Mutational analysis of an antibody Fv designed against MROS_0416

The target was the bacterial UPF0237 protein MROS_0416: MKITEDIIRKITLETIEELGLGATKDEIKNAVRSKIETMNVDNIDLKNKSLDSGRVILTSFGLNKPGIVAAVTKALAENGCDILDLSQKIMGDFFTMIMIIDITASPKDLSEVQSEMQKVAEDLKIKIYLQHEDVFRFMHRI

The starting Fv comprised a heavy chain (HC) and a light chain (LC), each numbered sequentially: VH: EVQLQESGPGLVKPGGSLSLSCAASGFSISEYDMSWVRQTPERGLEWVAYISSNGGRTYAPSTVKGRFTVSRDNAKNTLYLQMNSLTSEDTAVYYCAADLLPYMHYLDYWGQGTLVTVSS VL: DIQMTQSPASLSASVGDRVTITCRASENVNDDLAWYQQKPGKSPKLLVYNAGTLKEGVPSRFSGSGSGTDFSLTISSLQPEDFATYYCQHNYGNSWTFGSGTKLEIK

Here is the predicted structure of the unmutated complex.
């Protein structure tokens, strides 16, 4: 989930009201920053409530060989997942890959898709990780 | 959709007075701190008035203090600037603007500007 | 009042160039600094606030840096639409001052 400028505005208004007319800009800025950090933690719980979007981030890496992308994308299609974006980089003998996929039309939930993709990862001897887009953004914004 | 529109241009003689208005549409100014900023080629941008969202805090720099009074009517979604005792130094384009973040004085929304000319 | 000194006053550059504009405050202003872009005949547009935070919708080729007294705005790969005058502005304390501007001209 993105912390938008509108959300930051609302938090700033609340903070000014709490600290009162005597607060300095630095005190307000620091309190807002602290609230945003706390809200990001709490927003994982709120984002889980709004995770009805079917967007999932797939990350994968391992030894590069022909047919990896084809095998992974085939498995995603067989599990009802649509591929929205794909980025792959090959570095010597290794590959890294990031996909944005949509599981909205899948008859399977994220946990079930993860299980199927783990089987594919074992067969191909690669690593595959799936995270909901909002959780991924929160965990990796640092 | 978000717009700020200042009143039309004004011509006034030295020593005179002029009142500017700024009508907002597409958002409610009741949630925003508002400001007036003026601009000339010679002096650049200069902050001339600030008023908090509820009207409880105002500010004006020494160059206009006592002569300029900012006010707002949140029900009409309109910001005002009363300018008195004008001199040729007050000739400028005047912008109204809304703060990005309350109290932080970063100006996110700007009007198109209105020319105020003070000359005899 | 805290004075803001911008340099250079004007700058010519080519599309694709990396451009850096600087702003110096006469006293410490923490990170209470913004950058604005103004095109001829238009009002200013906020680009960066809190010294380094990019405004929503501003292209990522823009970046701000610095704290205290020395600040910069960098355009990593200049585009034709970046021809404009750029202003810094501090909002430290109860005095809020704009810099004199840097006019960026496409060569």
């Amino acid at each position: 989930m993105k912390i938008t400028e509108d959300i930051i505005r609302k938090i700033t208004l609340e903070t000014i009201e709490e600290l009162g007319l005597g607060a300095t800009k630095d005190e307000i800025k620091n309190a807002v920053r602290s609230k945003i950090e706390t809200m990001n933690v709490d927003n994982i719980d709120l984002k889980n409530k709004s995770l009805d979007s079917g967007r999932v981030i797939l990350t994968s890496f391992g030894l590069n060989k022909p047919g990896i992308v084809a095998a992974v994308t085939k498995a995603l299609a067989e599990n009802g997942c649509d591929i929205l974006d794909l980025s792959q980089k090959i570095m010597g003998d290794f590959f890294t890959m990031i996909m944005i996929i949509d599981i909205t039309a899948s008859p399977k939930d994220l946990s079930e898709v993860q299980s199927e993709m783990q089987k594919v990862a074992e067969d191909l001897k690669i690593k595959i990780y799936l995270q909901h887009e909002d959780v991924f953004r929160f965990m990796h914004r640092i | 959709e978000v717009q700020l529109q200042e009143s039309g241009p004004g011509l006034v003689k030295p020593g005179g007075s002029l009142s500017l208005s700024c009508a907002a549409s597409g958002f409610s100014i009741s949630e925003y701190d508002m400001s007036w900023v003026r601009q000339t080629p010679e002096r650049g941008l200069e902050w001339v008035a600030y008023i908090s969202s509820n009207g409880g805090r105002t500010y004006a720099p020494s160059t206009v203090k006592g002569r300029f009074t900012v006010s707002r009517d949140n029900a009409k979604n309109t910001l005002y600037l009363q300018m008195n005792s004008l001199t040729s130094e007050d000739t400028a384009v005047y912008y109204c603007a809304a703060d990005l973040l309350p109290y932080m004085h970063y100006l996110d929304y700007w009007g198109q500007g209105t020319l105020v000319t003070v000359s005899s | 009042d805290i004075q803001m000194t911008q340099s250079p006053a004007s700058l010519s550059a080519s599309v694709g160039d990396r451009v850096t504009i600087t702003c110096r405050a006469s006293e410490n202003v923490n990170d209470d600094l913004a950058w604005y872009q103004q095109k001829p005949g238009k009002s200013p547009k906020l680009l960066v606030y809190n010294a380094g935070t990019l405004k929503e919708g501003v292209p990522s080729r823009f970046s701000g840096s610095g704290s205290g007294t020395d600040f910069s705005l960098t355009i990593s790969s200049l585009q034709p639409e970046d021809f404009a005058t750029y202003y810094c502005q501090h909002n430290y304390g109860n005095s809020w001052t704009f810099g004199s501007g840097t006019k960026l001209e496409i060569k």

All structures and effects on binding described here came from computational prediction, and none was measured in a laboratory.

The first variant carried HC p.Leu101Gln in CDR-H3, where leucine lay against target Ile8 and Arg9. The modelled interaction became weaker. No reliable pose emerged, but a polar amide probably suited the hydrocarbon parts of these side chains poorly.

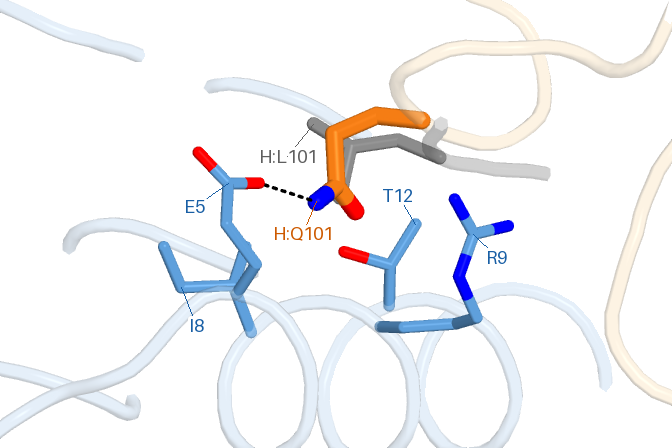
HC p.Leu101Gln near target Ile8 and Arg9, with the old side chain gray, the new one orange and target residues blue. Throughout, dashed lines are the polar contacts of just the one model drawn; a bond that most other predictions lack is treated as absent in the text.

The next variant combined LC p.Asp31Arg, p.Lys55Arg and p.Trp96Phe. Asp31 and Lys55 had formed salt bridges with target Lys29 and Glu5, respectively, while Trp96 grazed target Lys25. This was a poorer predicted binder than the starting design, which was retained. Its placement was uncertain, although repulsion between LC Arg31 and target Lys29 may have contributed.

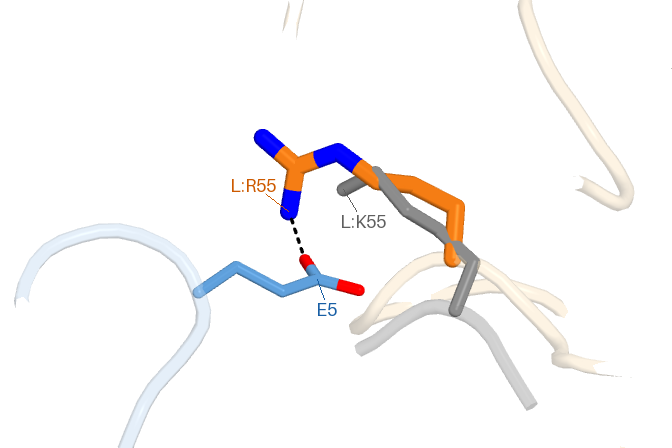
LC p.Lys55Arg beside target Glu5.

HC p.Tyr103Arg was then introduced with LC p.Asn50Tyr and p.Tyr92Lys. HC Tyr103 had rested on target Lys25 and Ile28, LC Asn50 had hydrogen-bonded to target Lys29, and LC Tyr92 had no persistent contact. The variant ranked higher and became the best design so far. HC Arg103 lay along target Ile16 and Ile28 and hydrogen-bonded to the Ala23 backbone, a site that plausibly suited its aliphatic stem and polar tip. LC Tyr50 leaned on target Lys29, and LC Lys92 brushed target Lys25. Together these changes apparently outweighed the lost contacts of HC Met104 with target Lys29 and LC Asn30 with target Asp26.

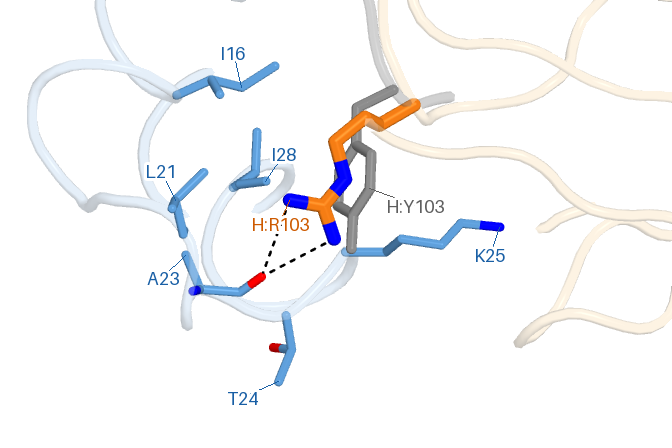
HC p.Tyr103Arg among target Ile16, Ala23, Lys25 and Ile28.

On this background, HC p.Arg103Trp replaced the new arginine, while LC p.Leu54Phe and p.Gly93Arg altered residues that only skimmed target Glu5 and Lys25, respectively. By the model, binding became far less likely. The pose was unresolved; one possible cause was that a rigid indole could not reproduce arginine's reach to the target backbone.

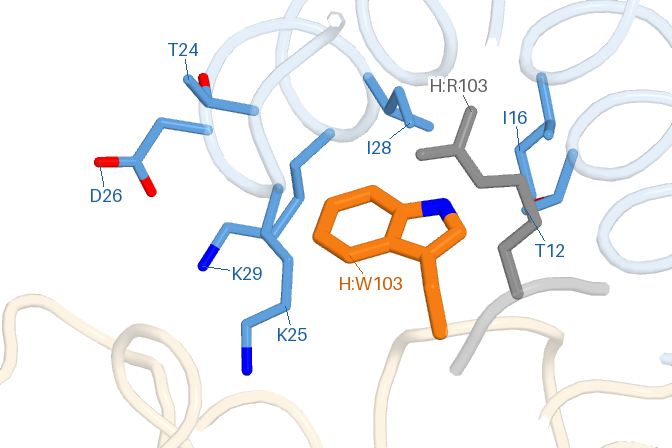
HC p.Arg103Trp with target Ile16, Lys25, Ile28 and Lys29.

HC p.Arg57Pro, p.Asp99Gly and p.Leu100Lys were made together. Arg57 had hydrogen-bonded to the backbone of target Leu21, and the other two residues through their own backbones to target Arg9. The variant ranked lower and could not be placed reliably. Proline lacks arginine's hydrogen-bond donors, glycine may have loosened CDR-H3, and lysine may have repelled target Arg9, but these effects were not separable.

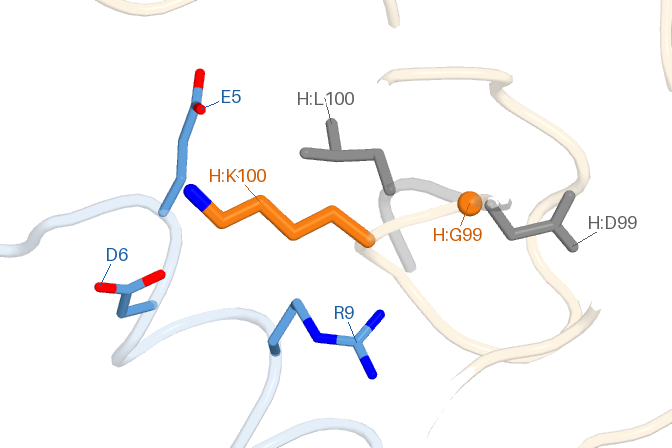
HC p.Leu100Lys and p.Asp99Gly, overlaid on the earlier pose near target Glu5, Asp6 and Arg9.

LC p.Gly52Asn changed a CDR-L2 residue without lasting target contact. Predicted binding was essentially unchanged, and the mutation was not kept. Asparagine likewise did not engage the target, which probably explained its neutrality.

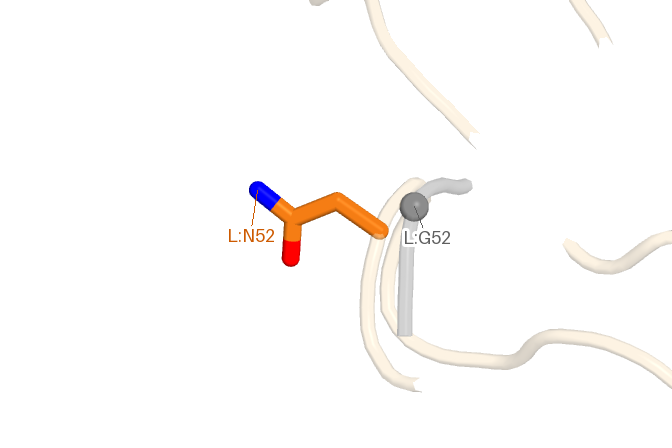
LC p.Gly52Asn, with no target residue near enough to draw.

HC p.Arg103Tyr alone restored the original residue where arginine contacted target Ile16, Ala23 and Ile28. The modelled interaction weakened, leaving no dependable pose. This reversion showed that arginine itself was preferred on this background, perhaps because it combined nonpolar packing with a hydrogen bond to the target backbone.

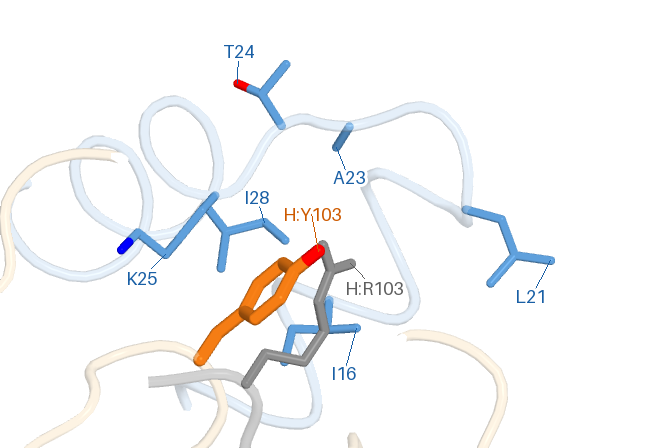
HC p.Arg103Tyr among target Ile16, Ala23, Lys25 and Ile28.

LC p.Asn30Gln and p.Glu56Arg followed. Asn30 only grazed target Asp26, whereas Glu56 lay against target Glu5, sharing backbone-mediated hydrogen bonds despite their like charges. The result was a much poorer predicted binder with an ill-defined position. Charge complementarity alone would have favored arginine near target Glu5, so it could not account for the outcome.

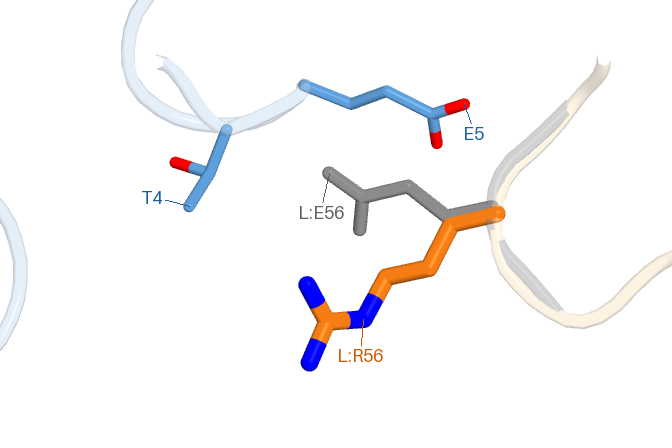
LC p.Glu56Arg, overlaid on the earlier pose beside target Thr4 and Glu5.

LC p.Glu56Ser on its own put a small, neutral residue in place of the same glutamate next to target Glu5. It ranked below the best design so far. No trustworthy pose was obtained, but the loss of glutamate's contacts may have cost more than removing the repulsion gained.

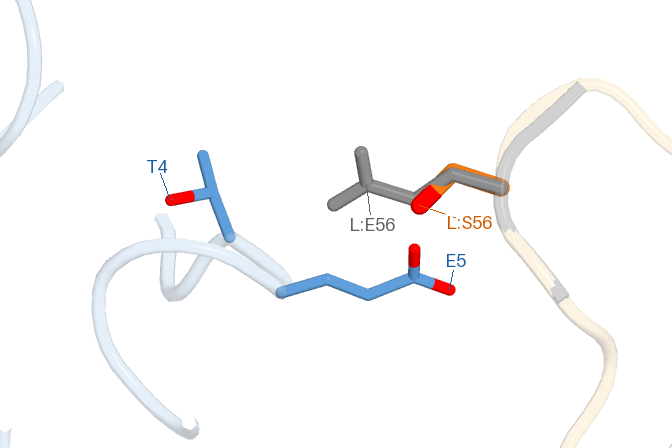
LC p.Glu56Ser, overlaid on the earlier pose beside target Thr4 and Glu5.

HC p.Leu101Phe exchanged the leucine contacting target Ile8 and Arg9 for an aromatic residue. The modelled interaction became much stronger, and the mutation was carried forward. Phenylalanine kept those contacts and extended to target Glu5, suggesting that its broad, nonpolar ring covered this helical surface more fully. Elsewhere, HC Met104 regained target Lys29, LC Tyr49 hydrogen-bonded to target Glu5, and LC Tyr50 reached target Arg33.

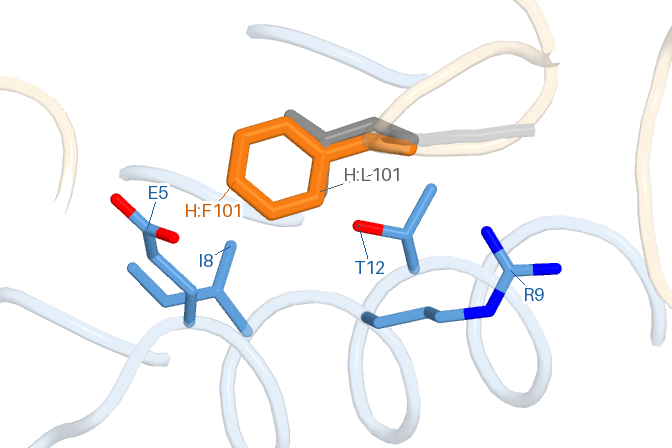
HC p.Leu101Phe with target Glu5, Ile8, Arg9 and Thr12.

HC p.Arg103Asn was next combined with LC p.Asp31Tyr and p.Lys92Tyr. The arginine had spanned target Ile16, Ala23 and Ile28, the aspartate had formed salt bridges with target Lys29 and Arg33, and the lysine had lightly touched target Lys25. This variant ranked far lower. Its geometry was uncertain, but shortening HC residue 103 and neutralizing LC residue 31 were both plausible causes.

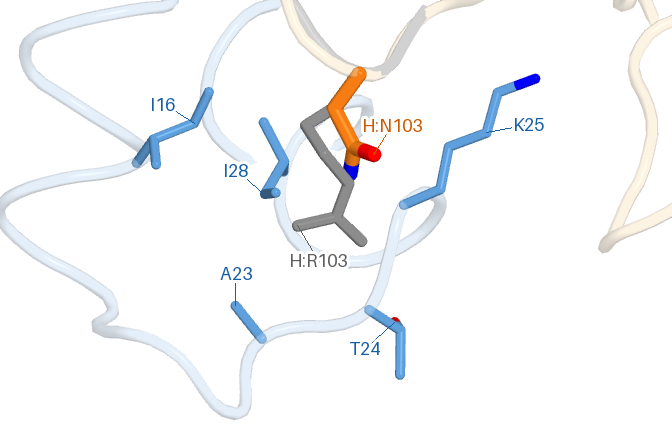
HC p.Arg103Asn, overlaid on the earlier pose near target Ile16, Ala23 and Ile28.

LC p.Glu56Met substituted a long, uncharged side chain for the glutamate adjoining target Glu5. The model judged this variant less likely to bind. Methionine retained the packing and the hydrogen bond from its own backbone, but the bond to the backbone of target Glu5 disappeared, as did a contact between HC Leu100 and that residue. Glutamate's hydrogen bonding therefore seemed to compensate for its charge.

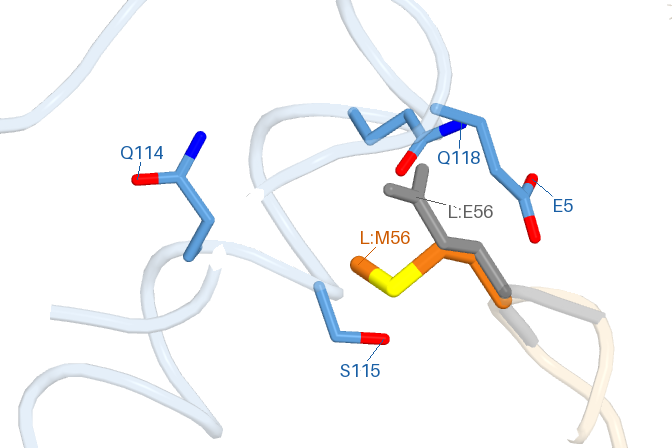
LC p.Glu56Met near target Glu5, Gln114, Ser115 and Gln118, with the old binder overlaid on the new pose.

HC p.Glu31Met and p.Ser53Leu altered CDR-H1 and CDR-H2. The Glu31 backbone had hydrogen-bonded to target Arg9, while Ser53 had no stable partner. The pair gave a better predicted binder, which became the best design so far. HC Met31 preserved the backbone bond, HC Leu53 just reached target Leu13, and HC Leu100 lost its contact with target Glu5. These small differences did not clearly explain the gain, and neither mutation could be credited alone.

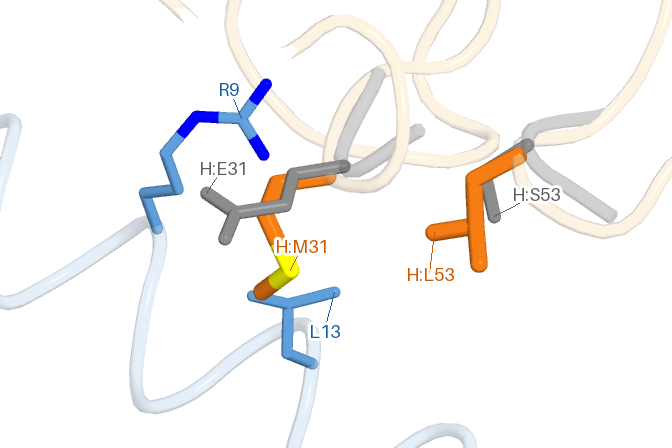
HC p.Glu31Met and p.Ser53Leu with target Arg9 and Leu13.

HC p.Phe101Gly removed the ring lying across target Glu5, Ile8 and Arg9. Predicted binding weakened sharply, and no pose was well supported. Glycine presumably left this surface uncovered and made the loop more flexible.

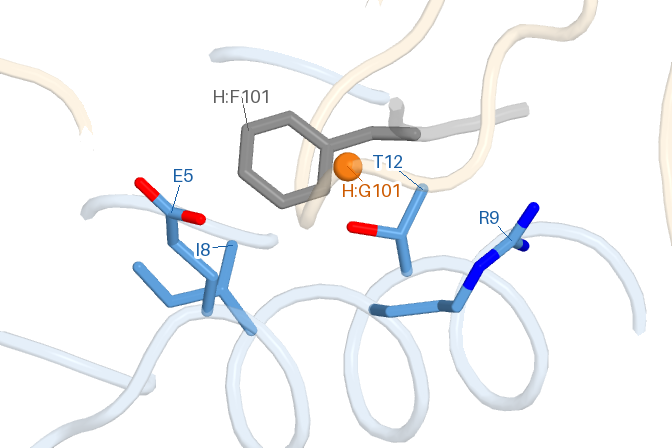
HC p.Phe101Gly, overlaid on the earlier pose near target Glu5, Ile8 and Arg9.

HC p.Phe101Ser replaced the same ring, alongside LC p.Lys55Gln at the salt bridge to target Glu5. The variant was far less likely to bind, by the model. Although its contacts could not be assigned, losses of both nonpolar packing and charge pairing probably contributed.

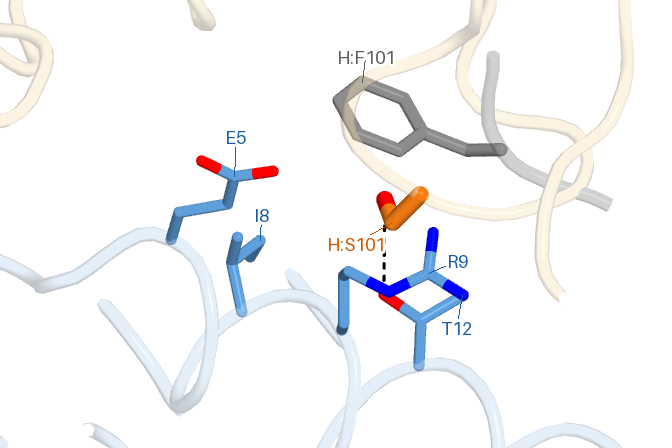
HC p.Phe101Ser with target Glu5, Ile8, Arg9 and Thr12.

HC p.Leu53Asp and p.Phe101Trp were joined by LC p.Lys55Arg, changing the leucine near target Leu13, the ring over target Glu5, Ile8 and Arg9, and the lysine paired with target Glu5. The combination ranked much lower and lacked a credible pose. Tryptophan may have been too bulky, but a charge beside target Leu13 or an altered salt bridge could equally have been responsible.

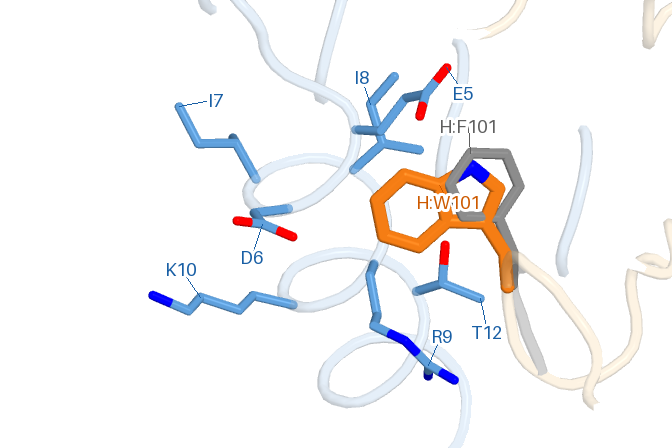
HC p.Phe101Trp, overlaid on the earlier pose near target Glu5, Ile8, Arg9 and Thr12.

HC p.Leu100Trp and p.Arg103Lys changed the leucine whose backbone bonded to target Arg9 and the arginine contacting target Ile16, Ala23 and Ile28. The modelled interaction was far weaker, with the arrangement left undetermined. Tryptophan may have crowded the loop, or lysine may have been unable to match arginine's hydrogen bonding despite sharing its charge.

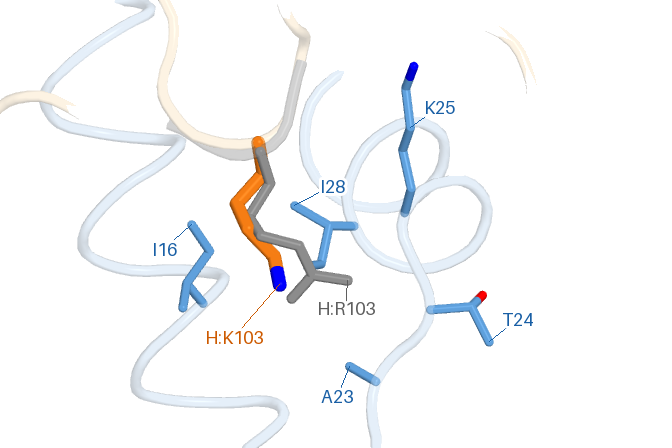
HC p.Arg103Lys, overlaid on the earlier pose near target Ile16, Ala23 and Ile28.

The best design overall carried HC p.Glu31Met, p.Ser53Leu, p.Leu101Phe and p.Tyr103Arg with LC p.Asn50Tyr and p.Tyr92Lys. It ranked far above the starting design, and its interface was predicted with moderate confidence. Its sequence was: VH: EVQLQESGPGLVKPGGSLSLSCAASGFSISMYDMSWVRQTPERGLEWVAYISLNGGRTYAPSTVKGRFTVSRDNAKNTLYLQMNSLTSEDTAVYYCAADLFPRMHYLDYWGQGTLVTVSS VL: DIQMTQSPASLSASVGDRVTITCRASENVNDDLAWYQQKPGKSPKLLVYYAGTLKEGVPSRFSGSGSGTDFSLTISSLQPEDFATYYCQHNKGNSWTFGSGTKLEIK

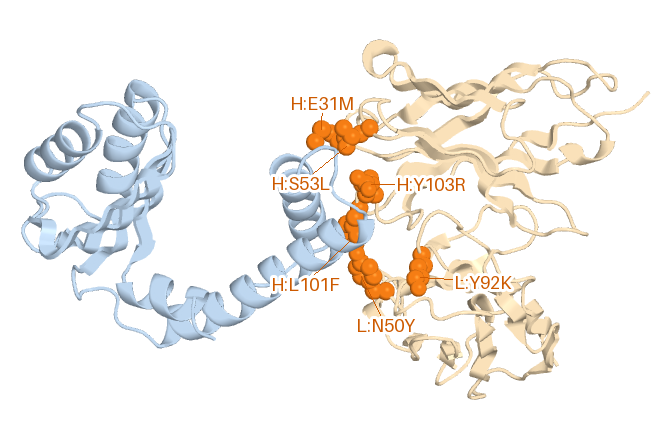
The final complex, with the target pale blue, the binder pale orange and side chains differing from the start as orange spheres.

Taken together, the predictions favored an interface centered on CDR-H3. HC position 101 was best served by phenylalanine against target Glu5, Ile8 and Arg9, and HC position 103 by arginine lying along target Ile16 and Ile28 and reaching the Ala23 backbone. HC Pro102 and Met104, which were never varied, supplied further packing, while the backbones of HC residues 31, 99 and 100 held target Arg9.

Around this core, the favored design paired acidic LC Asp31 and Asp32 with target Lys29 and laid aromatic LC Tyr50 against target Lys29 and Arg33. It surrounded target Glu5 with LC Tyr49, Lys55 and Glu56, the last being preferred despite its like charge. The predictions argued against glutamine or glycine at HC 101, tyrosine at HC 103, and serine or methionine at LC 56. Tryptophan or serine at HC 101, other replacements of HC Arg103, and changes to LC Asp31 or Lys55 also appeared unfavorable, although they were assessed only alongside other mutations.